Researcher: What is the starting design, and how does it sit on its target?

The target, a recombinase domain-containing protein from the Parcubacteria group: MYKKPKNDDKYQWTNHVVGKMLYYRISESLVKRVVRFPKRTETGVAPDTIACMQSTGSKNRPSEVWTMYQSIGEKKKKIISAWRYPGVSKVGEPIPIPEEILNELTEL

The starting binder, a nanobody: EVQLVESGGGLVQPGGSLRLSCAASGVTFYTIKTGWFRQAPGKGREFVATHNTAYPNYRTNYADSVKGRFTISRDNAGNSVYLQMNSLRAEDTAVYYCLFEVLFYDGKFKREKYWGQGTQVTVSS

Predicted complex (target, then binder):
Amino acid sequence: MYKKPKNDDKYQWTNHVVGKMLYYRISESLVKRVVRFPKRTETGVAPDTIACMQSTGSKNRPSEVWTMYQSIGEKKKKIISAWRYPGVSKVGEPIPIPEEILNELTEL
Amino acid sequence: EVQLVESGGGLVQPGGSLRLSCAASGVTFYTIKTGWFRQAPGKGREFVATHNTAYPNYRTNYADSVKGRFTISRDNAGNSVYLQMNSLRAEDTAVYYCLFEVLFYDGKFKREKYWGQGTQVTVSS
């Protein structure tokens, strides 16, 4: 069972991302590692948003873990969403945001 | 705001080909779906082709009247969409409009549809 992350001076967690972390089995520490040490960083879906990723899985079954956040001032990041992508996304193509996440972001 | 500019329309003989282009610009956005619609004089706007760019359902759909003749495509970045029109017929005469359905944020995440200004395609001898 993943523990619910707590807001602090560096990270703010949305209810949406907490649900996605549980669903995808993405821990608080993994989210922070992706944000601090991304393999790849992309412009997010909105101004001042960043989507970043790390590779996971194996050579035979590659996958990625993604985190999307918004900068709040100079120090704080609002973690908007997180997901796993079962493959290797290509640079220069749109980031692989699941359609379910896109729909959920607009519902509330 | 997202702005769309279509180009590539014109006058062509039956059996000919045209390639329409539509370029999106403006504020940061994420493209969910692109497409082409058309409107003949005195008629409503008619679906021609769509391409879903959201993982995992990268579906492409065509109206029955254009299957096998028209092909929708896009650049890798997703900021431009194209319609290759082959074997054109008189009934393809219409103003063609591109569509971008996008996600963007202006205090809330929103799903919005944006339409181009239209480009005239005329198929005539």

Modeller: All structures and binding changes here are computed, reflecting how a model judges each variant's interface, and none is measured. Numbering runs sequentially along each chain, without an antibody scheme.

The binder's CDR1 meets target loops around Val45 and Pro94. In CDR2, Tyr55 lies against target Tyr85 and a proline-rich stretch leading into a helix. CDR3 reaches that helix at target Asn103 and Leu105, and also touches Val45, Ala46 and Ile80. This design is the first baseline.

Researcher: What do Phe29Met and Phe104Tyr do to it?

Modeller: Predicted affinity is much lower. Both binder phenylalanines only graze target Val45, and neither replacement makes a steady contact. Binder Thr28 and Arg74 also lose their contacts. The rings may help shape their loops, but the contacts do not explain so large a drop.

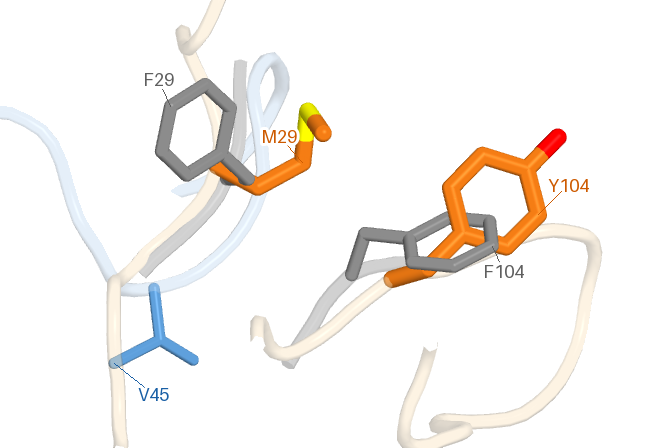
Phe29Met and Phe104Tyr near target Val45, with old side chains gray, new ones orange and target residues blue. Here and below, any dashes link polar atoms that lie close in one sampled model; some don't hold up in repeat predictions, and the text doesn't count them.

Researcher: How about Thr28Phe with Tyr30Ser in CDR1?

Modeller: The modelled interaction gets weaker. Binder Tyr30 lies against target Val45, Pro94, Ile95, Ile97 and Leu102, and hydrogen-bonds to the Ile95 backbone. Serine reaches only Val45 and Ala46, while binder Phe28 loses the threonine's contact with Ala46. Leaving that hydrophobic patch less covered probably costs something.

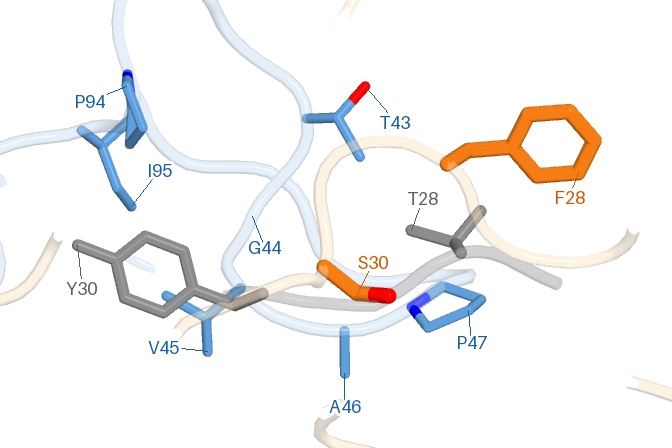
Tyr30Ser and Thr28Phe beside target Val45, Ala46, Pro94 and Ile95.

Researcher: And Thr28Phe with Tyr30Arg?

Modeller: The predicted effect is strongly negative, and the binder has no reliable placement. Only position 30 differs from the previous round, so arginine appears less tolerated than serine here, perhaps because it brings a charge to a nonpolar patch.

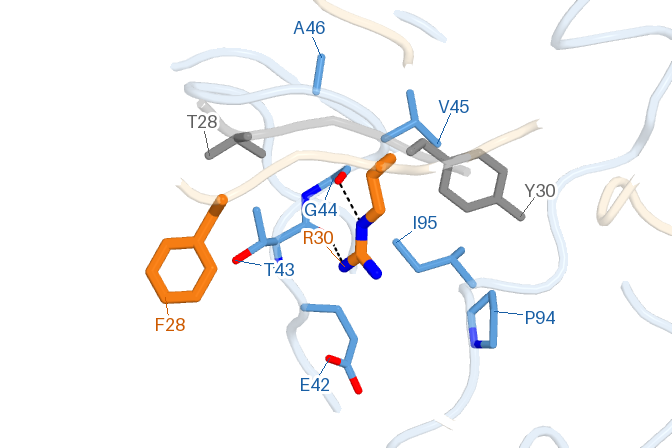
Tyr30Arg and Thr28Phe near target Glu42 to Ala46, Pro94 and Ile95.

Researcher: What follows from Tyr55Glu and Arg111Asn?

Modeller: Predicted affinity is far lower, and the complex is too uncertain to read new contacts. In the baseline, binder Tyr55 covers target Tyr85, Pro86 and Pro96 through Pro98, with a backbone hydrogen bond to Glu99. Binder Arg111 hydrogen-bonds to target Asn103. Glutamate is probably a poor match for those rings, and asparagine may be too short.

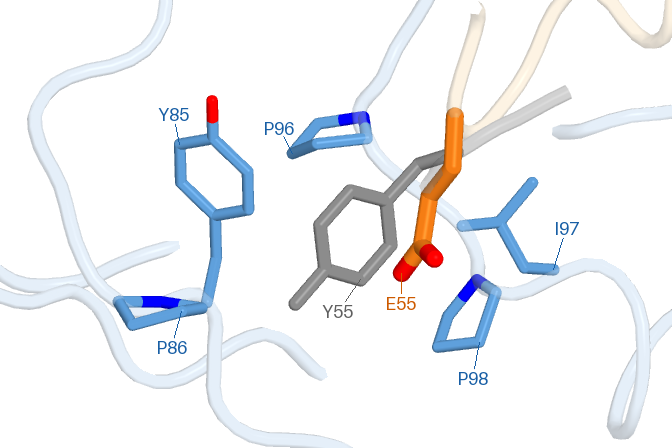
Tyr55Glu beside target Tyr85, Pro86 and Pro96 to Pro98.

Researcher: What about Tyr30Leu together with Asn57Tyr?

Modeller: The modelled interaction gets much weaker, with no dependable pose. The pair removes the side chains that hydrogen-bond to target Ile95 and Glu99, and puts a bulky ring into CDR2. Either change could be responsible.

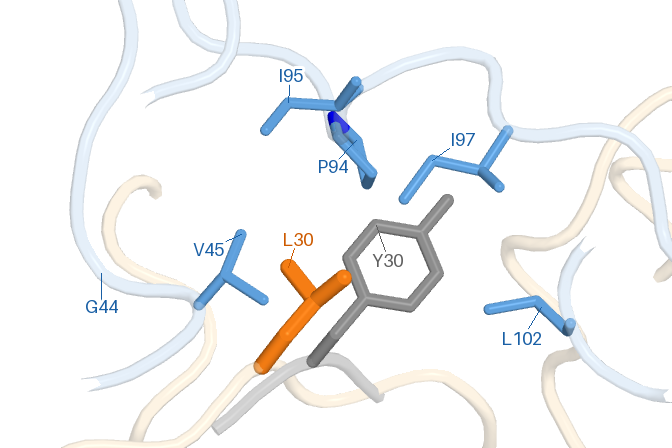
Tyr30Leu near target Val45, Pro94, Ile95, Ile97 and Leu102.

Researcher: How do Ala54Val and Arg111Lys fare?

Modeller: Predicted affinity is higher, and the pair enters the baseline. Binder Ala54 only brushes target Glu99 and Leu102, whereas valine rests against both, plausibly filling a small gap beside the helix. Lysine keeps arginine's hydrogen bond to target Asn103. The gain comes despite binder Asn57 losing its bond to Glu99 and Arg74 leaving target Pro94.

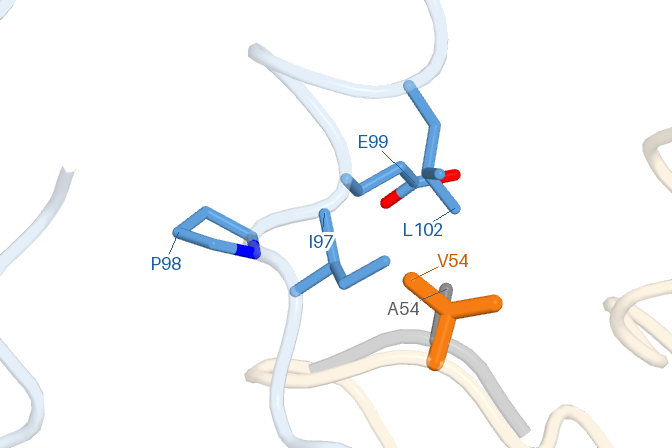
Ala54Val beside target Ile97, Pro98, Glu99 and Leu102.

Researcher: From there, what do Phe109Ser and Lys111Gly do?

Modeller: They have a large negative predicted effect and leave the binder's position unresolved. Binder Phe109 covers target Val45, Ile80, Leu105 and Thr106, which serine is too small to span. Glycine has no side chain to offer target Asn103. CDR3 presumably loses both holds at once.

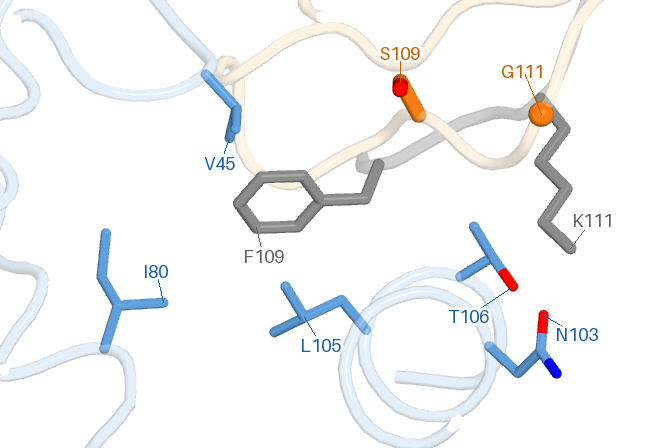
Phe109Ser and Lys111Gly laid onto the earlier design's pose, near target Val45, Ile80, Asn103, Leu105 and Thr106.

Researcher: And Tyr55Asn with Tyr105Phe?

Modeller: The modelled interaction is much weaker. Binder Phe105 keeps the tyrosine's contact with target Ala46. Binder Asn55, however, gives up target Tyr85, the three prolines and the backbone bond, and merely skims Glu99. That points to position 55, where a small polar side chain seems unable to cover the target's rings.

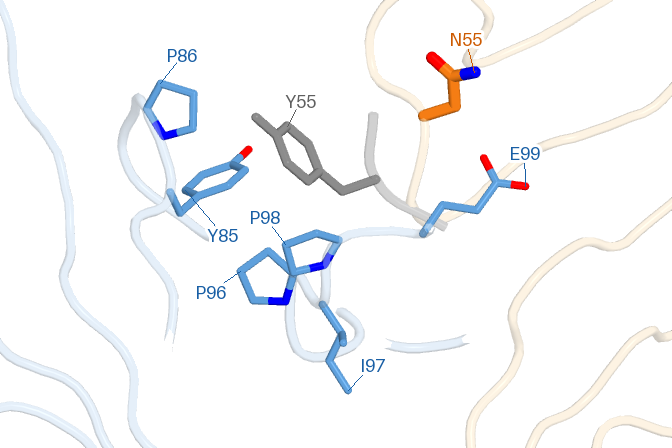
Tyr55Asn near target Tyr85, Pro86 and Pro96 to Glu99.

Researcher: What happens with Ile32Arg and Phe109Met?

Modeller: Predicted affinity comes out far lower. Binder Ile32 lightly touches target Leu102, and arginine instead forms a salt bridge with Glu99. Methionine keeps most of the phenylalanine's partners but misses target Ile80. The binder's Lys111 bond and its Thr28 and Leu103 contacts also go. One new salt bridge apparently cannot offset a looser fit.

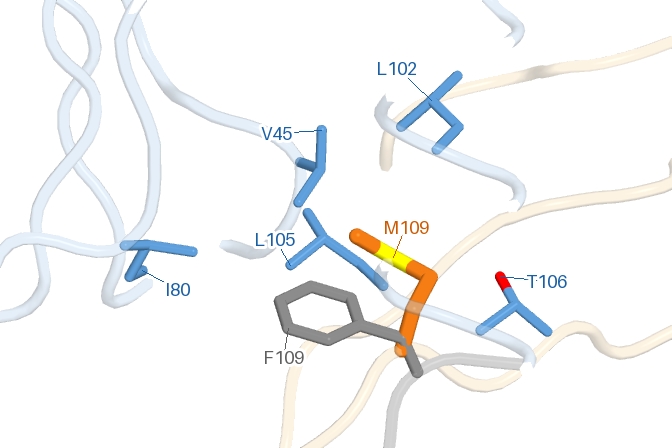
Phe109Met among target Val45, Ile80, Leu102, Leu105 and Thr106.

Researcher: What of Tyr30Phe and Pro56Thr?

Modeller: The predicted effect is sharply negative. Without the hydroxyl, the binder's ring stays against target Val45, Pro94 and Ile97 but loses Leu102 and Ile95, including the hydrogen bond. Binder Thr56 grazes target Glu99 just as proline does. Proline may also stiffen CDR2, so the lost bond cannot be singled out.

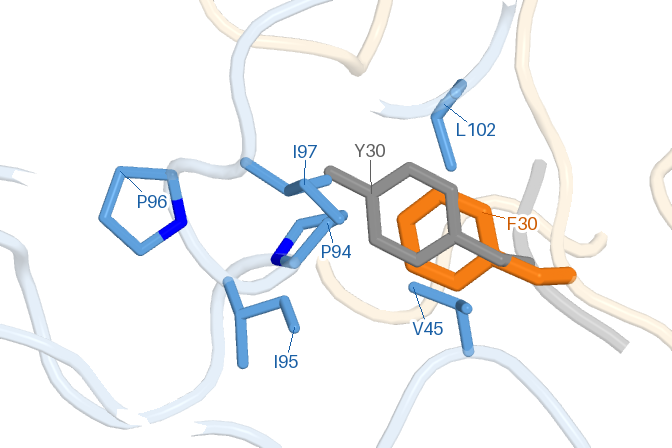
Tyr30Phe beside target Val45, Pro94 to Ile97 and Leu102.

Researcher: How does Thr28Phe do alongside Asn57Gln?

Modeller: Predicted affinity is lower. The ring adds target Thr43 and Val45 to the threonine's Ala46 and Pro47, and binder Arg74 gains a salt bridge with target Glu93. But glutamine loses asparagine's faint touch on target Glu99, and binder Phe109 leaves target Ile80. Extra bulk in CDR1 may shift CDR3 out of place.

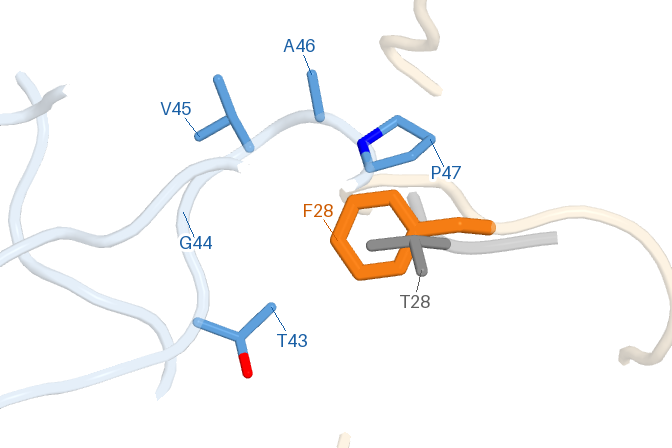
Thr28Phe along the target loop from Thr43 to Pro47.

Researcher: What about Leu103Phe and Phe109Trp in CDR3?

Modeller: The modelled interaction gets stronger, and both changes join the baseline. Binder Leu103 touches target Val45 and Leu102, and phenylalanine extends this to Leu105 and Thr106. Tryptophan keeps all of Phe109's partners and adds target Ala46, which binder Tyr105 gives up. Larger rings seem to fill the hydrophobic surface between loop and helix better, though their separate shares are unknown.

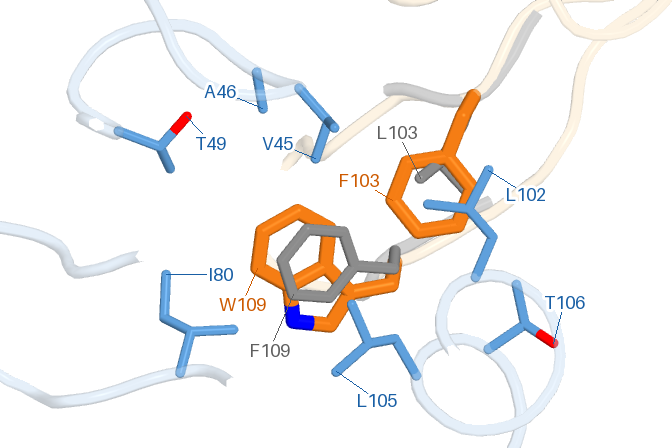
Phe109Trp and Leu103Phe against target Val45, Ala46, Ile80, Leu102, Leu105 and Thr106.

Researcher: What do Tyr30Lys and Tyr55Leu bring?

Modeller: Much lower predicted affinity. Of the tyrosine's partners, binder Lys30 keeps only target Val45. Binder Leu55 retains target Tyr85, Pro96 and Pro98, and adds a backbone bond to Ile97 beside the one to Glu99. The contacts therefore cast more suspicion on the lysine, another charge at the hydrophobic patch, without clearing the leucine.

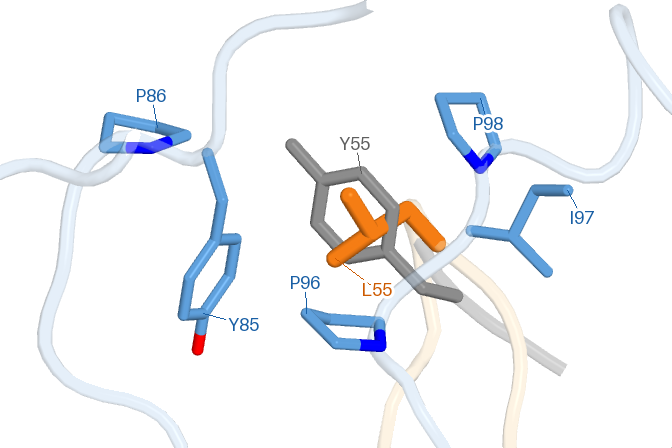
Tyr55Leu beside target Tyr85, Pro86 and Pro96 to Pro98.

Researcher: And Tyr30Gly with Phe103Leu?

Modeller: The predicted effect is heavily negative, and no trustworthy pose emerges. In the baseline both binder rings touch target Val45 and Leu102. Removing one and shrinking the other probably strips too much cover from that shared surface, and glycine may also loosen CDR1.

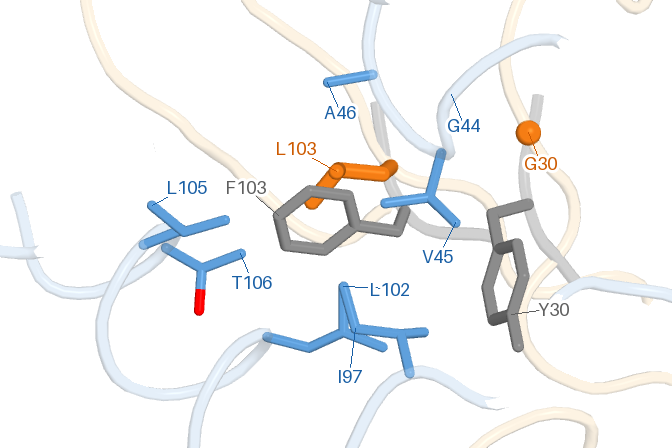
Phe103Leu and Tyr30Gly near target Val45, Ile97, Leu102, Leu105 and Thr106.

Researcher: How do Val27Tyr and Ile32Pro turn out?

Modeller: The modelled interaction gets far weaker. Binder position 27 has no steady target contact either way. Proline keeps a light touch on target Leu102 but not Glu99, and binder Tyr30 stops resting against target Ile95. These small shifts explain little, though proline could distort the CDR1 backbone.

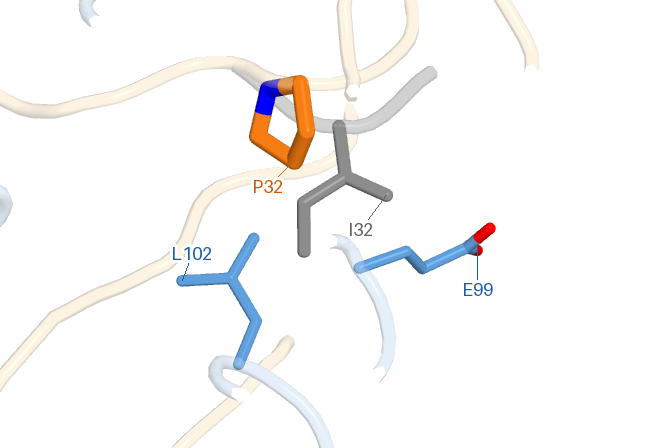
Ile32Pro near target Glu99 and Leu102.

Researcher: What if Tyr55Leu is paired with Phe103Leu?

Modeller: Predicted affinity is again far lower, and the binder cannot be placed with confidence. Its two rings normally cover target Tyr85 with nearby prolines, and the helix face around Leu102. Leucine at 103 serves in earlier baselines, so the trouble may lie in shrinking both side chains together.

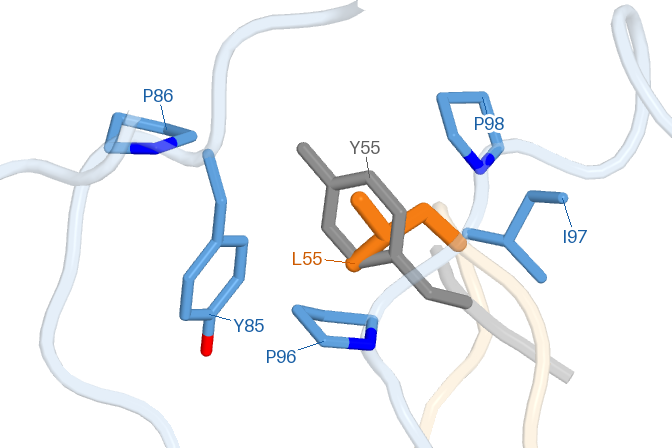
Tyr55Leu near target Tyr85, Pro86, Pro96, Ile97 and Pro98.

Researcher: What comes of Tyr30Ser and Tyr55Arg?

Modeller: The predicted effect is negative, by a wide margin. Binder Ser30 touches only target Val45. Arginine keeps target Tyr85 and the backbone bond to Glu99 but loses Pro96 and Pro98. That bond needs no particular side chain, and it seems insufficient once hydrophobic contact thins at both positions.

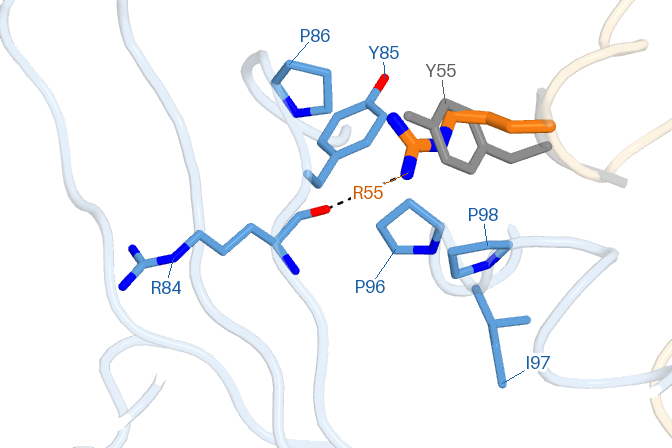
Tyr55Arg near target Arg84 to Pro86 and Pro96 to Pro98.

Researcher: And Tyr30Leu with Phe104Leu?

Modeller: Predicted affinity is higher, so this becomes the baseline. Binder Leu30 touches only target Leu102, giving up the tyrosine's other contacts and its hydrogen bond. Position 104 has no steady contact before or after. Binder Thr28 trades target Pro47 for Gly44 and Val45, Tyr55 gains target Ile97, and Trp109 leaves Val45.

The loops may settle better, but the contacts do not clearly explain the gain. Tyr30 is evidently replaceable, and the earlier loss with Tyr30Leu may reflect Asn57Tyr or the different baseline.

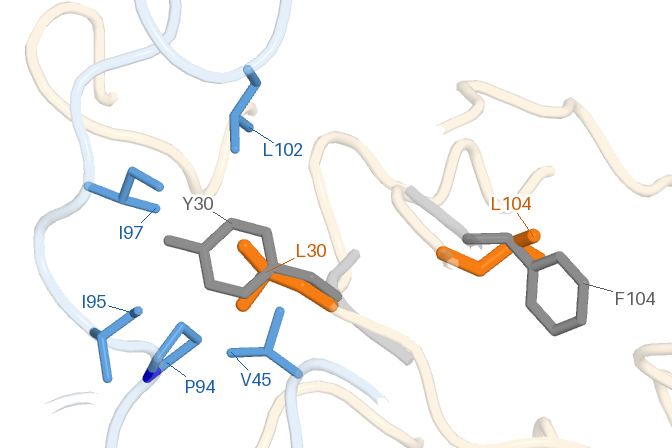
Tyr30Leu and Phe104Leu with target Val45, Pro94, Ile95, Ile97 and Leu102.

Researcher: What do Tyr55Phe and Phe103Met do?

Modeller: The modelled interaction gets weaker, so the baseline stays. Binder Phe55 keeps target Tyr85, Pro86, Pro98 and the backbone bond, but loses Pro96 and Ile97. Methionine misses target Leu105. Both replacements remain hydrophobic yet reach less surface, which probably outweighs the contacts regained with target Val45 and Pro47.

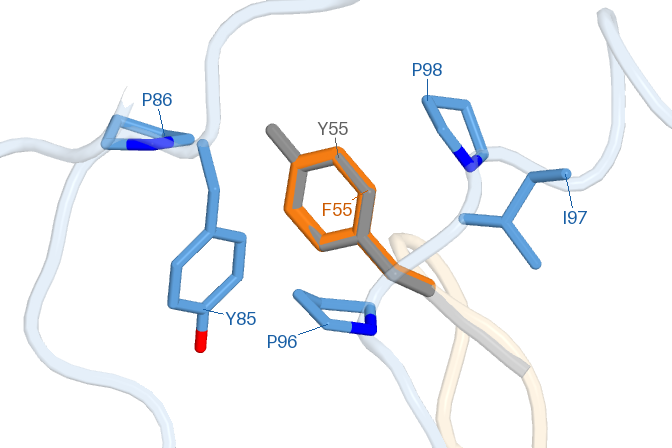
Tyr55Phe against target Tyr85, Pro86 and Pro96 to Pro98.

Researcher: Which design comes out best overall?

Modeller: The one carrying Tyr30Leu, Ala54Val, Leu103Phe, Phe104Leu, Phe109Trp and Arg111Lys. Its predicted affinity is much higher than the starting design's, and its modelled interface is confident.

Its sequence: EVQLVESGGGLVQPGGSLRLSCAASGVTFLTIKTGWFRQAPGKGREFVATHNTVYPNYRTNYADSVKGRFTISRDNAGNSVYLQMNSLRAEDTAVYYCLFEVFLYDGKWKKEKYWGQGTQVTVSS

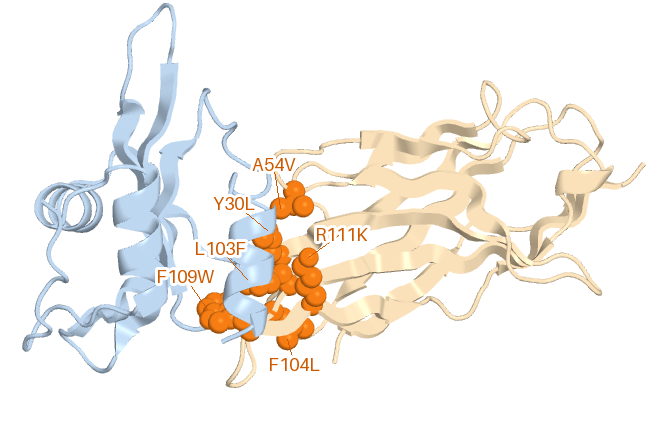
The whole final complex, with the target pale blue, the binder pale orange and side chains that differ from the start as orange spheres.

Researcher: So what does this target want from a binder?

Modeller: The predictions favor broad hydrophobic coverage in two places. One is target Tyr85 and its neighbouring prolines, covered by binder Tyr55, whose backbone bonds to Glu99. Every round replacing that tyrosine does worse, though always with a second change. The other runs from target Val45 and Ala46 across Ile80 to the helix at Leu102, Leu105 and Thr106. It suits large aromatics, binder Phe103 and Trp109, with the latter also reaching target Met68.

Around these, the predictions favor a compact Thr28 against the target's Val45 loop, nonpolar Leu30 and Ile32 at Leu102, and Val54 beside Glu99. Binder Lys111 supplies a long, positive side chain that bonds to target Asn103 and forms a salt bridge with Glu99.

They argue against charged or very small residues at binder positions 30 and 55, smaller side chains at 103 and 109, phenylalanine at 28 and proline at 32. Since all changes come in pairs, these preferences remain inferences, and a new salt bridge or hydrogen bond is not predicted to rescue a design that gives up hydrophobic fit.